Student: The target is an antibiotic biosynthesis monooxygenase from Actinomycetes: MSIVLLVEYTPLEGKKDELLEALTSGAAAVHAEAGCEKYAFHSTKEKVYLIESWADKDALEAHANGEPIKALRAATQDLLAEQASITPLRPAPSGDPQKGTI

The starting nanobody, numbered sequentially along its chain, is: DVQLQASGGGSVQAGGSLRLSCVASQNISDFLALGWYRQVPGSQRERVALIFLSYIAYAGSVEGRFTISRDNAKNSIYLQMNNLKPEDSAVYYCRAQDTDEYWGQGTQVTVSS

The two are predicted to dock like this:
């Protein structure tokens, strides 16, 4: 079914706001990709987080090899202290389908 | 419960080659991510190579020298390491990930000058 990912970005010291701006400026291109159900950035003082949901493995695979993400990698490669951490998540639907599912 | 068994490490002179293997106890097609990491004492594990679905990426320090591959029929992940350098010396760990992550026990690679 849907594939949900939690992505953690660790910016270089002093680069968190620049990283967040670079990542968010590319979001509309990702939202336009087939099968993109959610692609939403969040941050703490020190890190940037992305929660994404894709309709199936084929949609996620097309995204992983697509031009929007290639542009984002190029725009952010010099802003990261390390490679992004990706954690796939198992949905646990509950209550209202809109509010209890990503 | 998934188990990963890493092998193929050893000692080699600089410029040499090694091929690491990692056998999984279940179909590796079930995972979203497959990879190789390495660690020297006192440092954090470093991602060396990644297969994320069909996307493949390498650490800059090994790009062009290392090749990650998979054989779904053998439930195996490989790392071909060519033109080895002393700085490649480390314990190498395979990793498989879906909603959980699983690690191999590690295999030592030692490159002498």
């Amino acid at each position: 079914m849907s594939i949900v990912l939690l992505v953690e970005y660790t910016p270089l010291e002093g680069k968190k706001d620049e990283l967040l701006e670079a990542l968010t400026s590319g979001a509309a291109a990702v939202h336009a990709e087939a099968g993109c159900e959610k692609y939403a950035f969040h941050s703490t003082k020190e890190k940037v987080y992305l929660i994404e949901s894709w309709a199936d493995k084929d949609a996620l695979e097309a995204h992983a090899n697509g031009e929007p993400i290639k542009a984002l990698r190029a725009a952010t490669q010099d802003l990261l202290a390390e490679q992004a951490s990706i954690t796939p998540l198992r949905p646990a639907p509950s209550g209202d389908p809109q509010k209890g599912t990503i | 419960d998934v188990q990963l068994q890493a092998s193929g490490g050893g000692s080699v002179q600089a410029g040499g080659s090694l091929r690491l293997s990692c056998v999984a106890s279940q179909n590796i097609s079930d995972f979203l991510a497959l990879g190789w990491y390495r660690q020297v004492p006192g440092s954090q594990r470093e991602r060396v190579a990644l297969i994320f679905l069909s996307y493949i990426a390498y650490a800059g320090s090994v790009e062009g020298r290392f090749t990650i591959s998979r054989d779904n029929a053998k439930n195996s992940i490989y790392l071909q390491m060519n033109n080895l350098k002393p700085e490649d010396s480390a314990v190498y760990y395979c990793r498989a990930q879906d909603t959980d992550e699983y690690w191999g026990q590690g295999t030592q690679v030692t490159v002498s000058s």

Tutor: Every structure and every effect on binding here comes from computation, not experiment.

Student: In the binder's CDR2, Ser54 hydrogen-bonds to the target's Glu61 and Asn65, and Tyr55 rests against its Arg73. Is S54T+Y55R neutral for binding?

Tutor: No, it's predicted to be very detrimental, and the mutant has no reliable pose. Threonine may crowd the helix, or arginine may repel Arg73; the pair doesn't separate these possibilities.

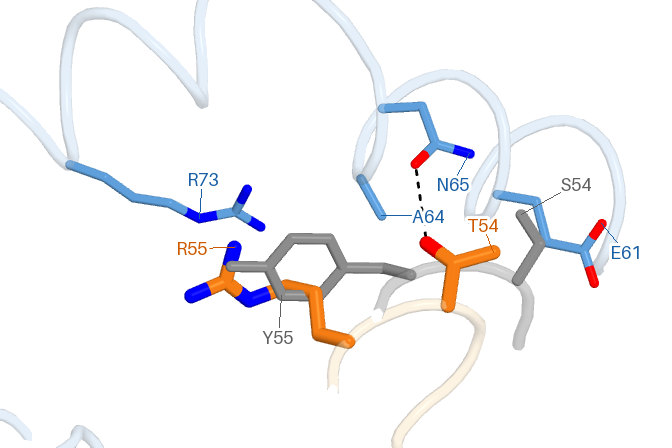
S54T+Y55R near the target's Glu61, Asn65 and Arg73, with old side chains gray, new ones orange and target residues blue. Throughout, dashed lines are the polar contacts of just the one model drawn; only those that persist from model to model count as bonds in the text.

Student: Asp98 in CDR3 only grazes the target's Pro88. Does binding get worse or better with D98I?

Tutor: Much worse, most likely, with no dependable placement. So faint a contact doesn't explain that. Isoleucine, branched close to the backbone, might disturb the loop's shape.

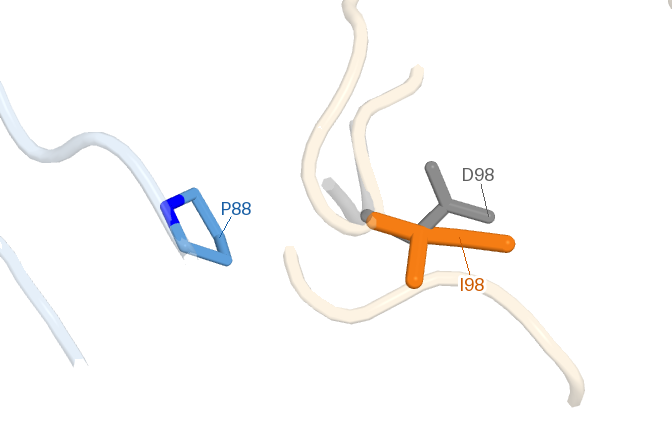
D98I laid onto the reference pose, near the target's Pro88.

Student: Phe52 in CDR2 lies against the target's Leu5, Leu60 and Ile86. Say whether F52S raises binding.

Tutor: It doesn't; predicted binding falls sharply and the pose becomes uncertain. A small, polar serine probably leaves that hydrophobic patch uncovered.

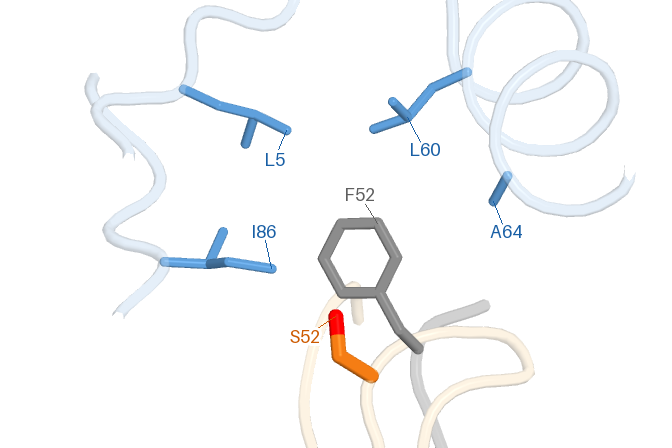
F52S beside the target's Leu5, Leu60 and Ile86.

Student: Is Y55D, replacing the ring against the target's Arg73, a neutral change?

Tutor: No, the modelled loss is large, and no clear pose emerges. An acid near arginine sounds attractive, but short aspartate presumably can't replace the ring's broad contact.

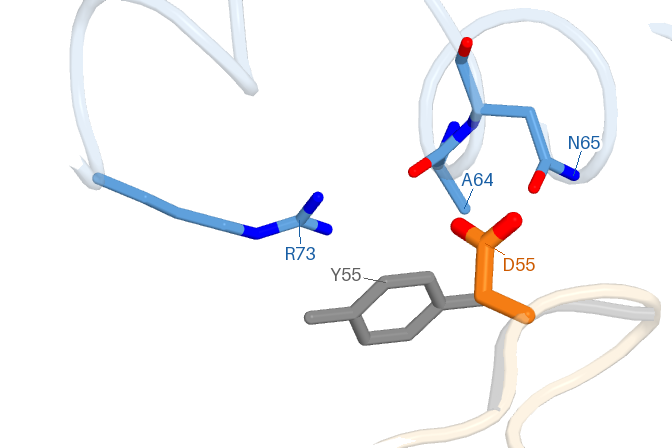
Y55D laid onto the reference pose, near the target's Ala64, Asn65 and Arg73.

Student: S54E+Y55H alters both the serine bonded to the target's Glu61 and Asn65 and the tyrosine on Arg73. Worse or better?

Tutor: Far worse, most likely, without a trustworthy pose. Glutamate could repel Glu61 and histidine offers a smaller ring, so either may be responsible.

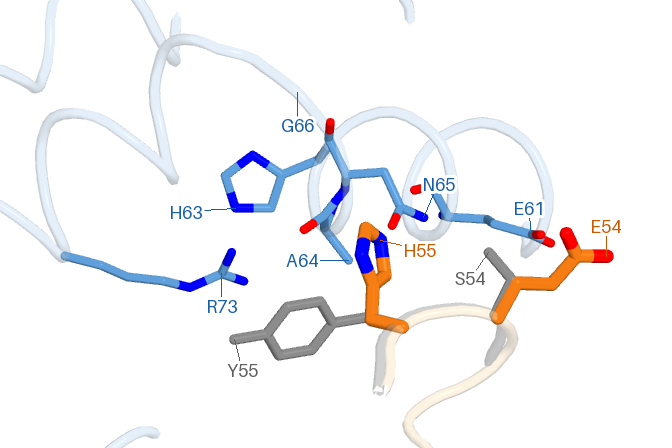
S54E+Y55H laid onto the reference pose, near the target's Glu61, Asn65 and Arg73.

Student: Back at Asp98, on the edge of the target's Pro88, say whether D98S raises binding.

Tutor: It doesn't; predicted binding is about flat. Serine brushes Pro88 just as lightly, so the negative charge seems dispensable. The starting design remains the reference.

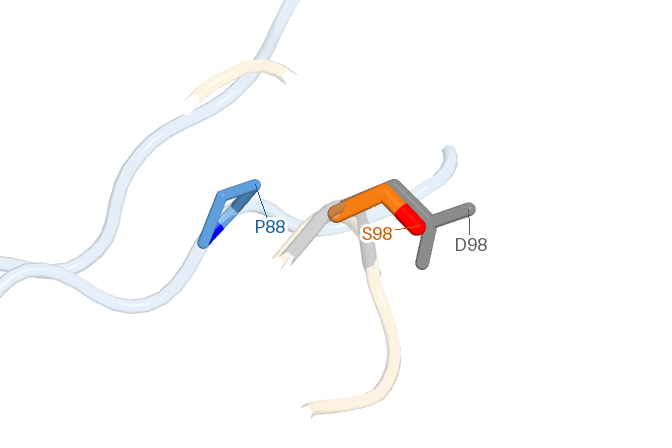
D98S beside the target's Pro88.

Student: Next to Asp98, Thr99 contacts the target's Leu89 and hydrogen-bonds to its Arg90. Is D98Y+T99W neutral?

Tutor: No, it's predicted to be beneficial, and it becomes the reference. Trp99 spreads over the target's Met1, Pro88, Leu89, Arg90 and Pro91 and hydrogen-bonds to the backbone of Leu89, while Tyr98 only skims Ile3 and Pro88. The broad indole ring plausibly helps by covering more surface, but neither change is tested alone.

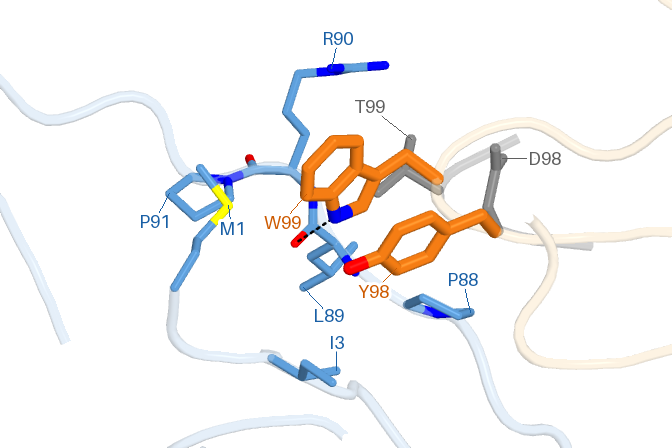
D98Y+T99W with the target's Met1, Ile3 and Pro88 through Pro91.

Student: A59T+W99E changes that tryptophan along with Ala59 in CDR2, which hardly reaches the target's Gln83. Does binding worsen or improve?

Tutor: It most likely worsens greatly, and the binder's placement is unclear. Glutamate could pair with Arg90 but would give up the ring's packing. That is my main suspect, although Thr59 may contribute.

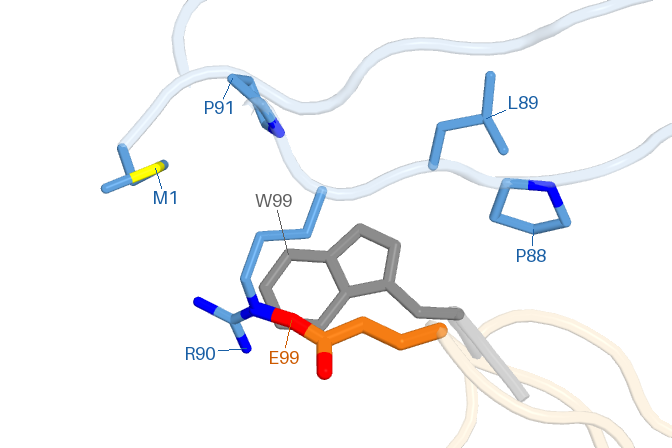
W99E, from A59T+W99E, near the target's Met1 and Pro88 through Pro91.

Student: Leu32 in CDR1 sits against the target's Ile3, Lys57 and Pro88. Say whether L32F raises binding.

Tutor: It does in the prediction, so it joins the reference. Phe32 keeps those partners, perhaps filling the space between them better, and the binder's Asp30 gains a backbone hydrogen bond to Lys57. The gain comes even though Trp99 loses its bond to Leu89 and its contact with Pro91, and the binder's Asp100 loses a salt bridge to the target's Arg90.

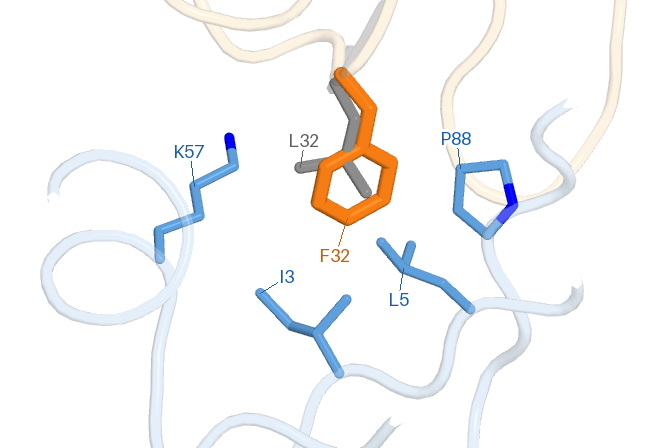
L32F among the target's Ile3, Leu5, Lys57 and Pro88.

Student: Ser54 still bonds to the target's Glu61 and Asn65. Is S54P neutral?

Tutor: No, it's expected to be severely detrimental, with no settled pose. Proline has neither a hydroxyl nor a backbone NH to donate hydrogen bonds, and it may also bend the loop unfavorably.

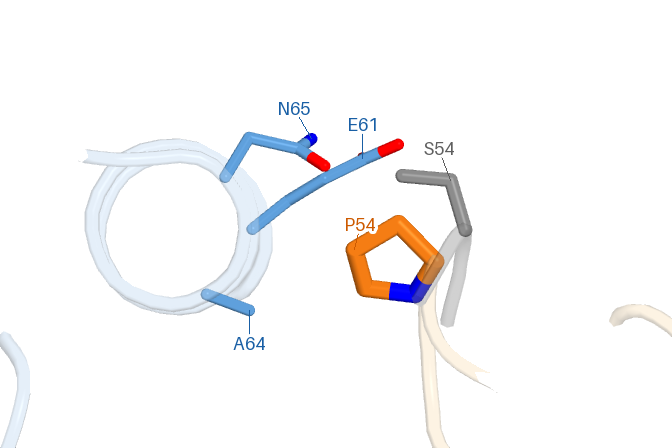
S54P beside the target's Glu61, Ala64 and Asn65.

Student: S54F+R95K changes the same serine and Arg95 in CDR3, which just brushes the target's Ile86. Worse or better?

Tutor: Much worse, most likely, and again the pose is unreliable. Phenylalanine loses the hydroxyl and may be too bulky beside the helix, though I can't exclude an effect of Lys95.

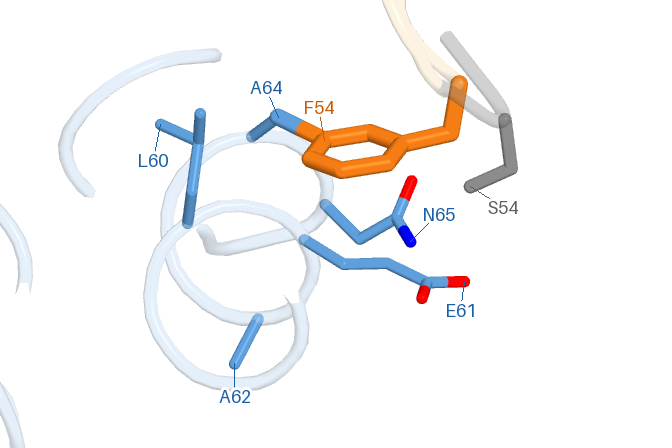
S54F, from S54F+R95K, near the target's Glu61, Ala64 and Asn65.

Student: Tyr55 now lies against the target's Ala64 and Arg73, hydrogen-bonding to the latter, and Gln97 in CDR3 rests on its Pro88. Say whether Y55W+Q97D raises binding.

Tutor: It doesn't; it lowers predicted binding steeply and leaves no convincing pose. Tryptophan lacks tyrosine's hydroxyl, while aspartate puts a shorter, charged side chain by Pro88. Either could be the cause.

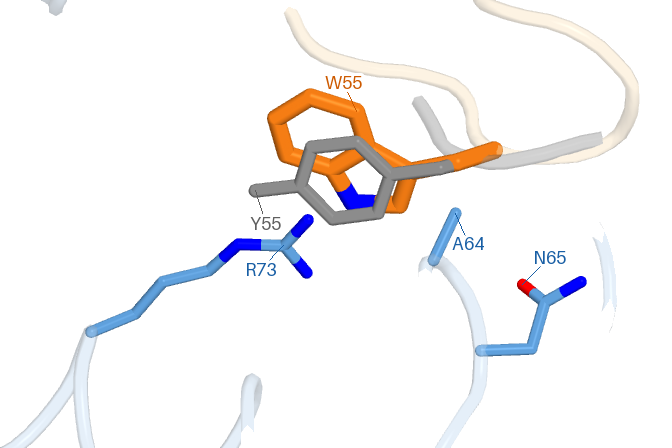
Y55W, from Y55W+Q97D, near the target's Ala64, Asn65 and Arg73.

Student: Leu53 in CDR2 contacts the target's Leu60 and Glu61, right beside Ser54 and its hydrogen bonds. Is L53F+S54D neutral?

Tutor: No, the computed loss is large. Phe53 reaches further, adding the target's Lys57 and Ala64, but Asp54 keeps only the bond to Asn65, and Tyr55 loses its bond to Arg73. The broken polar contacts may outweigh the added packing, so this says little about Phe53 alone.

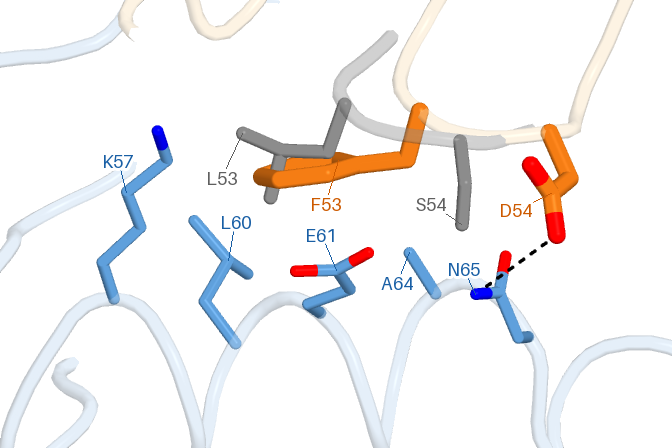
L53F+S54D against the target's Lys57, Leu60, Glu61, Ala64 and Asn65.

Student: Ala59 is at the fringe of the target's Gln83, and Asp100 in CDR3 now has no steady partner on the target. Does A59V+D100G make binding worse or better?

Tutor: Better, most likely, and both changes enter the reference. Val59 still only grazes Gln83 and Gly100 makes no lasting contact, so their own contacts don't explain it. Elsewhere, the backbone of Ser54 gains a hydrogen bond to the target's Glu61, and Gln97 regains one to the backbone of its Ile86. The loops may settle better, though neither change can be credited alone.

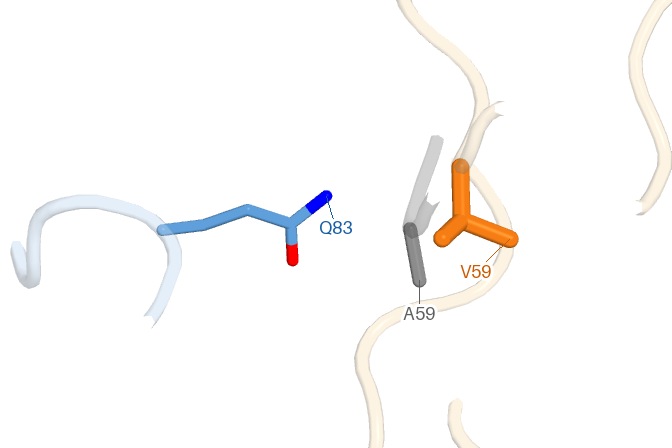
A59V, from A59V+D100G, near the target's Gln83.

Student: With Leu53 lying on the target's Leu60 and Glu61, say whether L53E raises binding.

Tutor: It doesn't; predicted binding drops a long way. Glu53 keeps both contacts and forms a salt bridge with the target's Lys57, but its charge sits close to that of Glu61. Repulsion, along with a polar group against Leu60, probably costs more than the bridge returns.

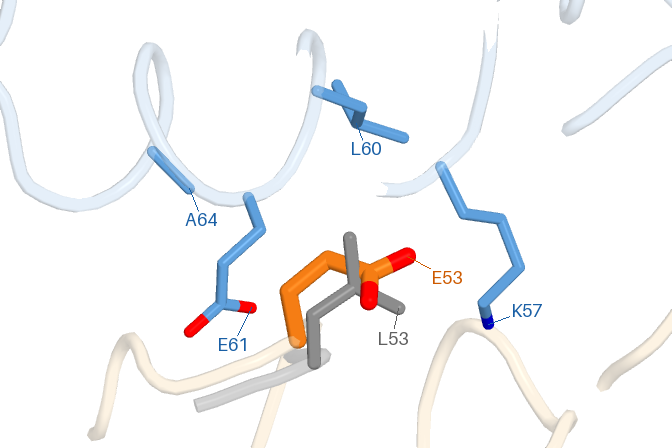
L53E among the target's Lys57, Leu60, Glu61 and Ala64.

Student: Gln97 rests on the target's Pro88 and hydrogen-bonds to the backbone of its Ile86. Is Q97I neutral?

Tutor: No, it's predicted to be strongly detrimental. Ile97 still touches Pro88, but its side chain cannot hydrogen-bond, which suggests that the link to the target's strand matters.

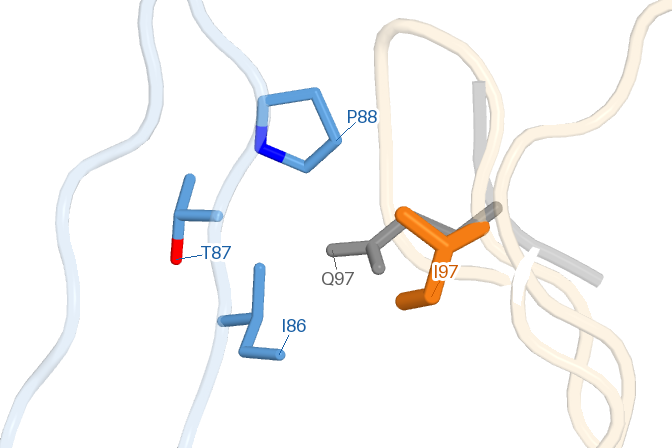
Q97I beside the target's Ile86, Thr87 and Pro88.

Student: Which design comes out best overall?

Tutor: The one carrying L32F+A59V+D98Y+T99W+D100G. It has a confidently modelled interface and is predicted to bind far better than the starting design: DVQLQASGGGSVQAGGSLRLSCVASQNISDFFALGWYRQVPGSQRERVALIFLSYIAYVGSVEGRFTISRDNAKNSIYLQMNNLKPEDSAVYYCRAQYWGEYWGQGTQVTVSS

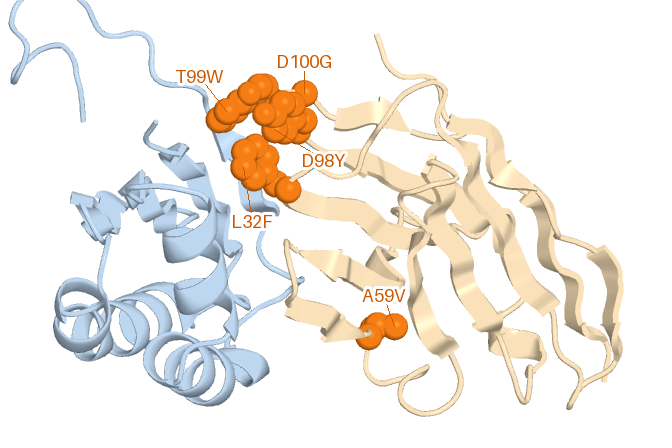
The final complex, with the target pale blue, the binder pale orange and the side chains that differ from the start as orange spheres.

Student: What does this target want from a binder?

Tutor: The predictions favor hydrophobic cover with a few well-placed hydrogen bonds. In CDR2, that means Phe52 on the target's Leu60, Ala64 and Ile86, nonpolar Leu53 on Leu60 and Glu61, small Ser54 bonding to Glu61 and Asn65, and Tyr55 against Arg73. Every mutant touching those four binder positions fares much worse, although several carry paired changes.

They also favor aromatic rings on either side of the target's Pro88: Phe32, which reaches Ile3 and Lys57, and Trp99, introduced together with Tyr98, which reaches Leu89 and Arg90. Gln97 supplies a hydrogen bond to the backbone of Ile86, and the framework's Arg47, never varied, bonds to the target's Gln83. Peripheral binder positions 59, 98 and 100 allow some change, though not isoleucine at 98.

The predictions argue against shrinking the aromatic side chains, removing the hydrogen-bonding groups at binder positions 54 and 97, and placing acids near the target's Glu61, even when a salt bridge is on offer.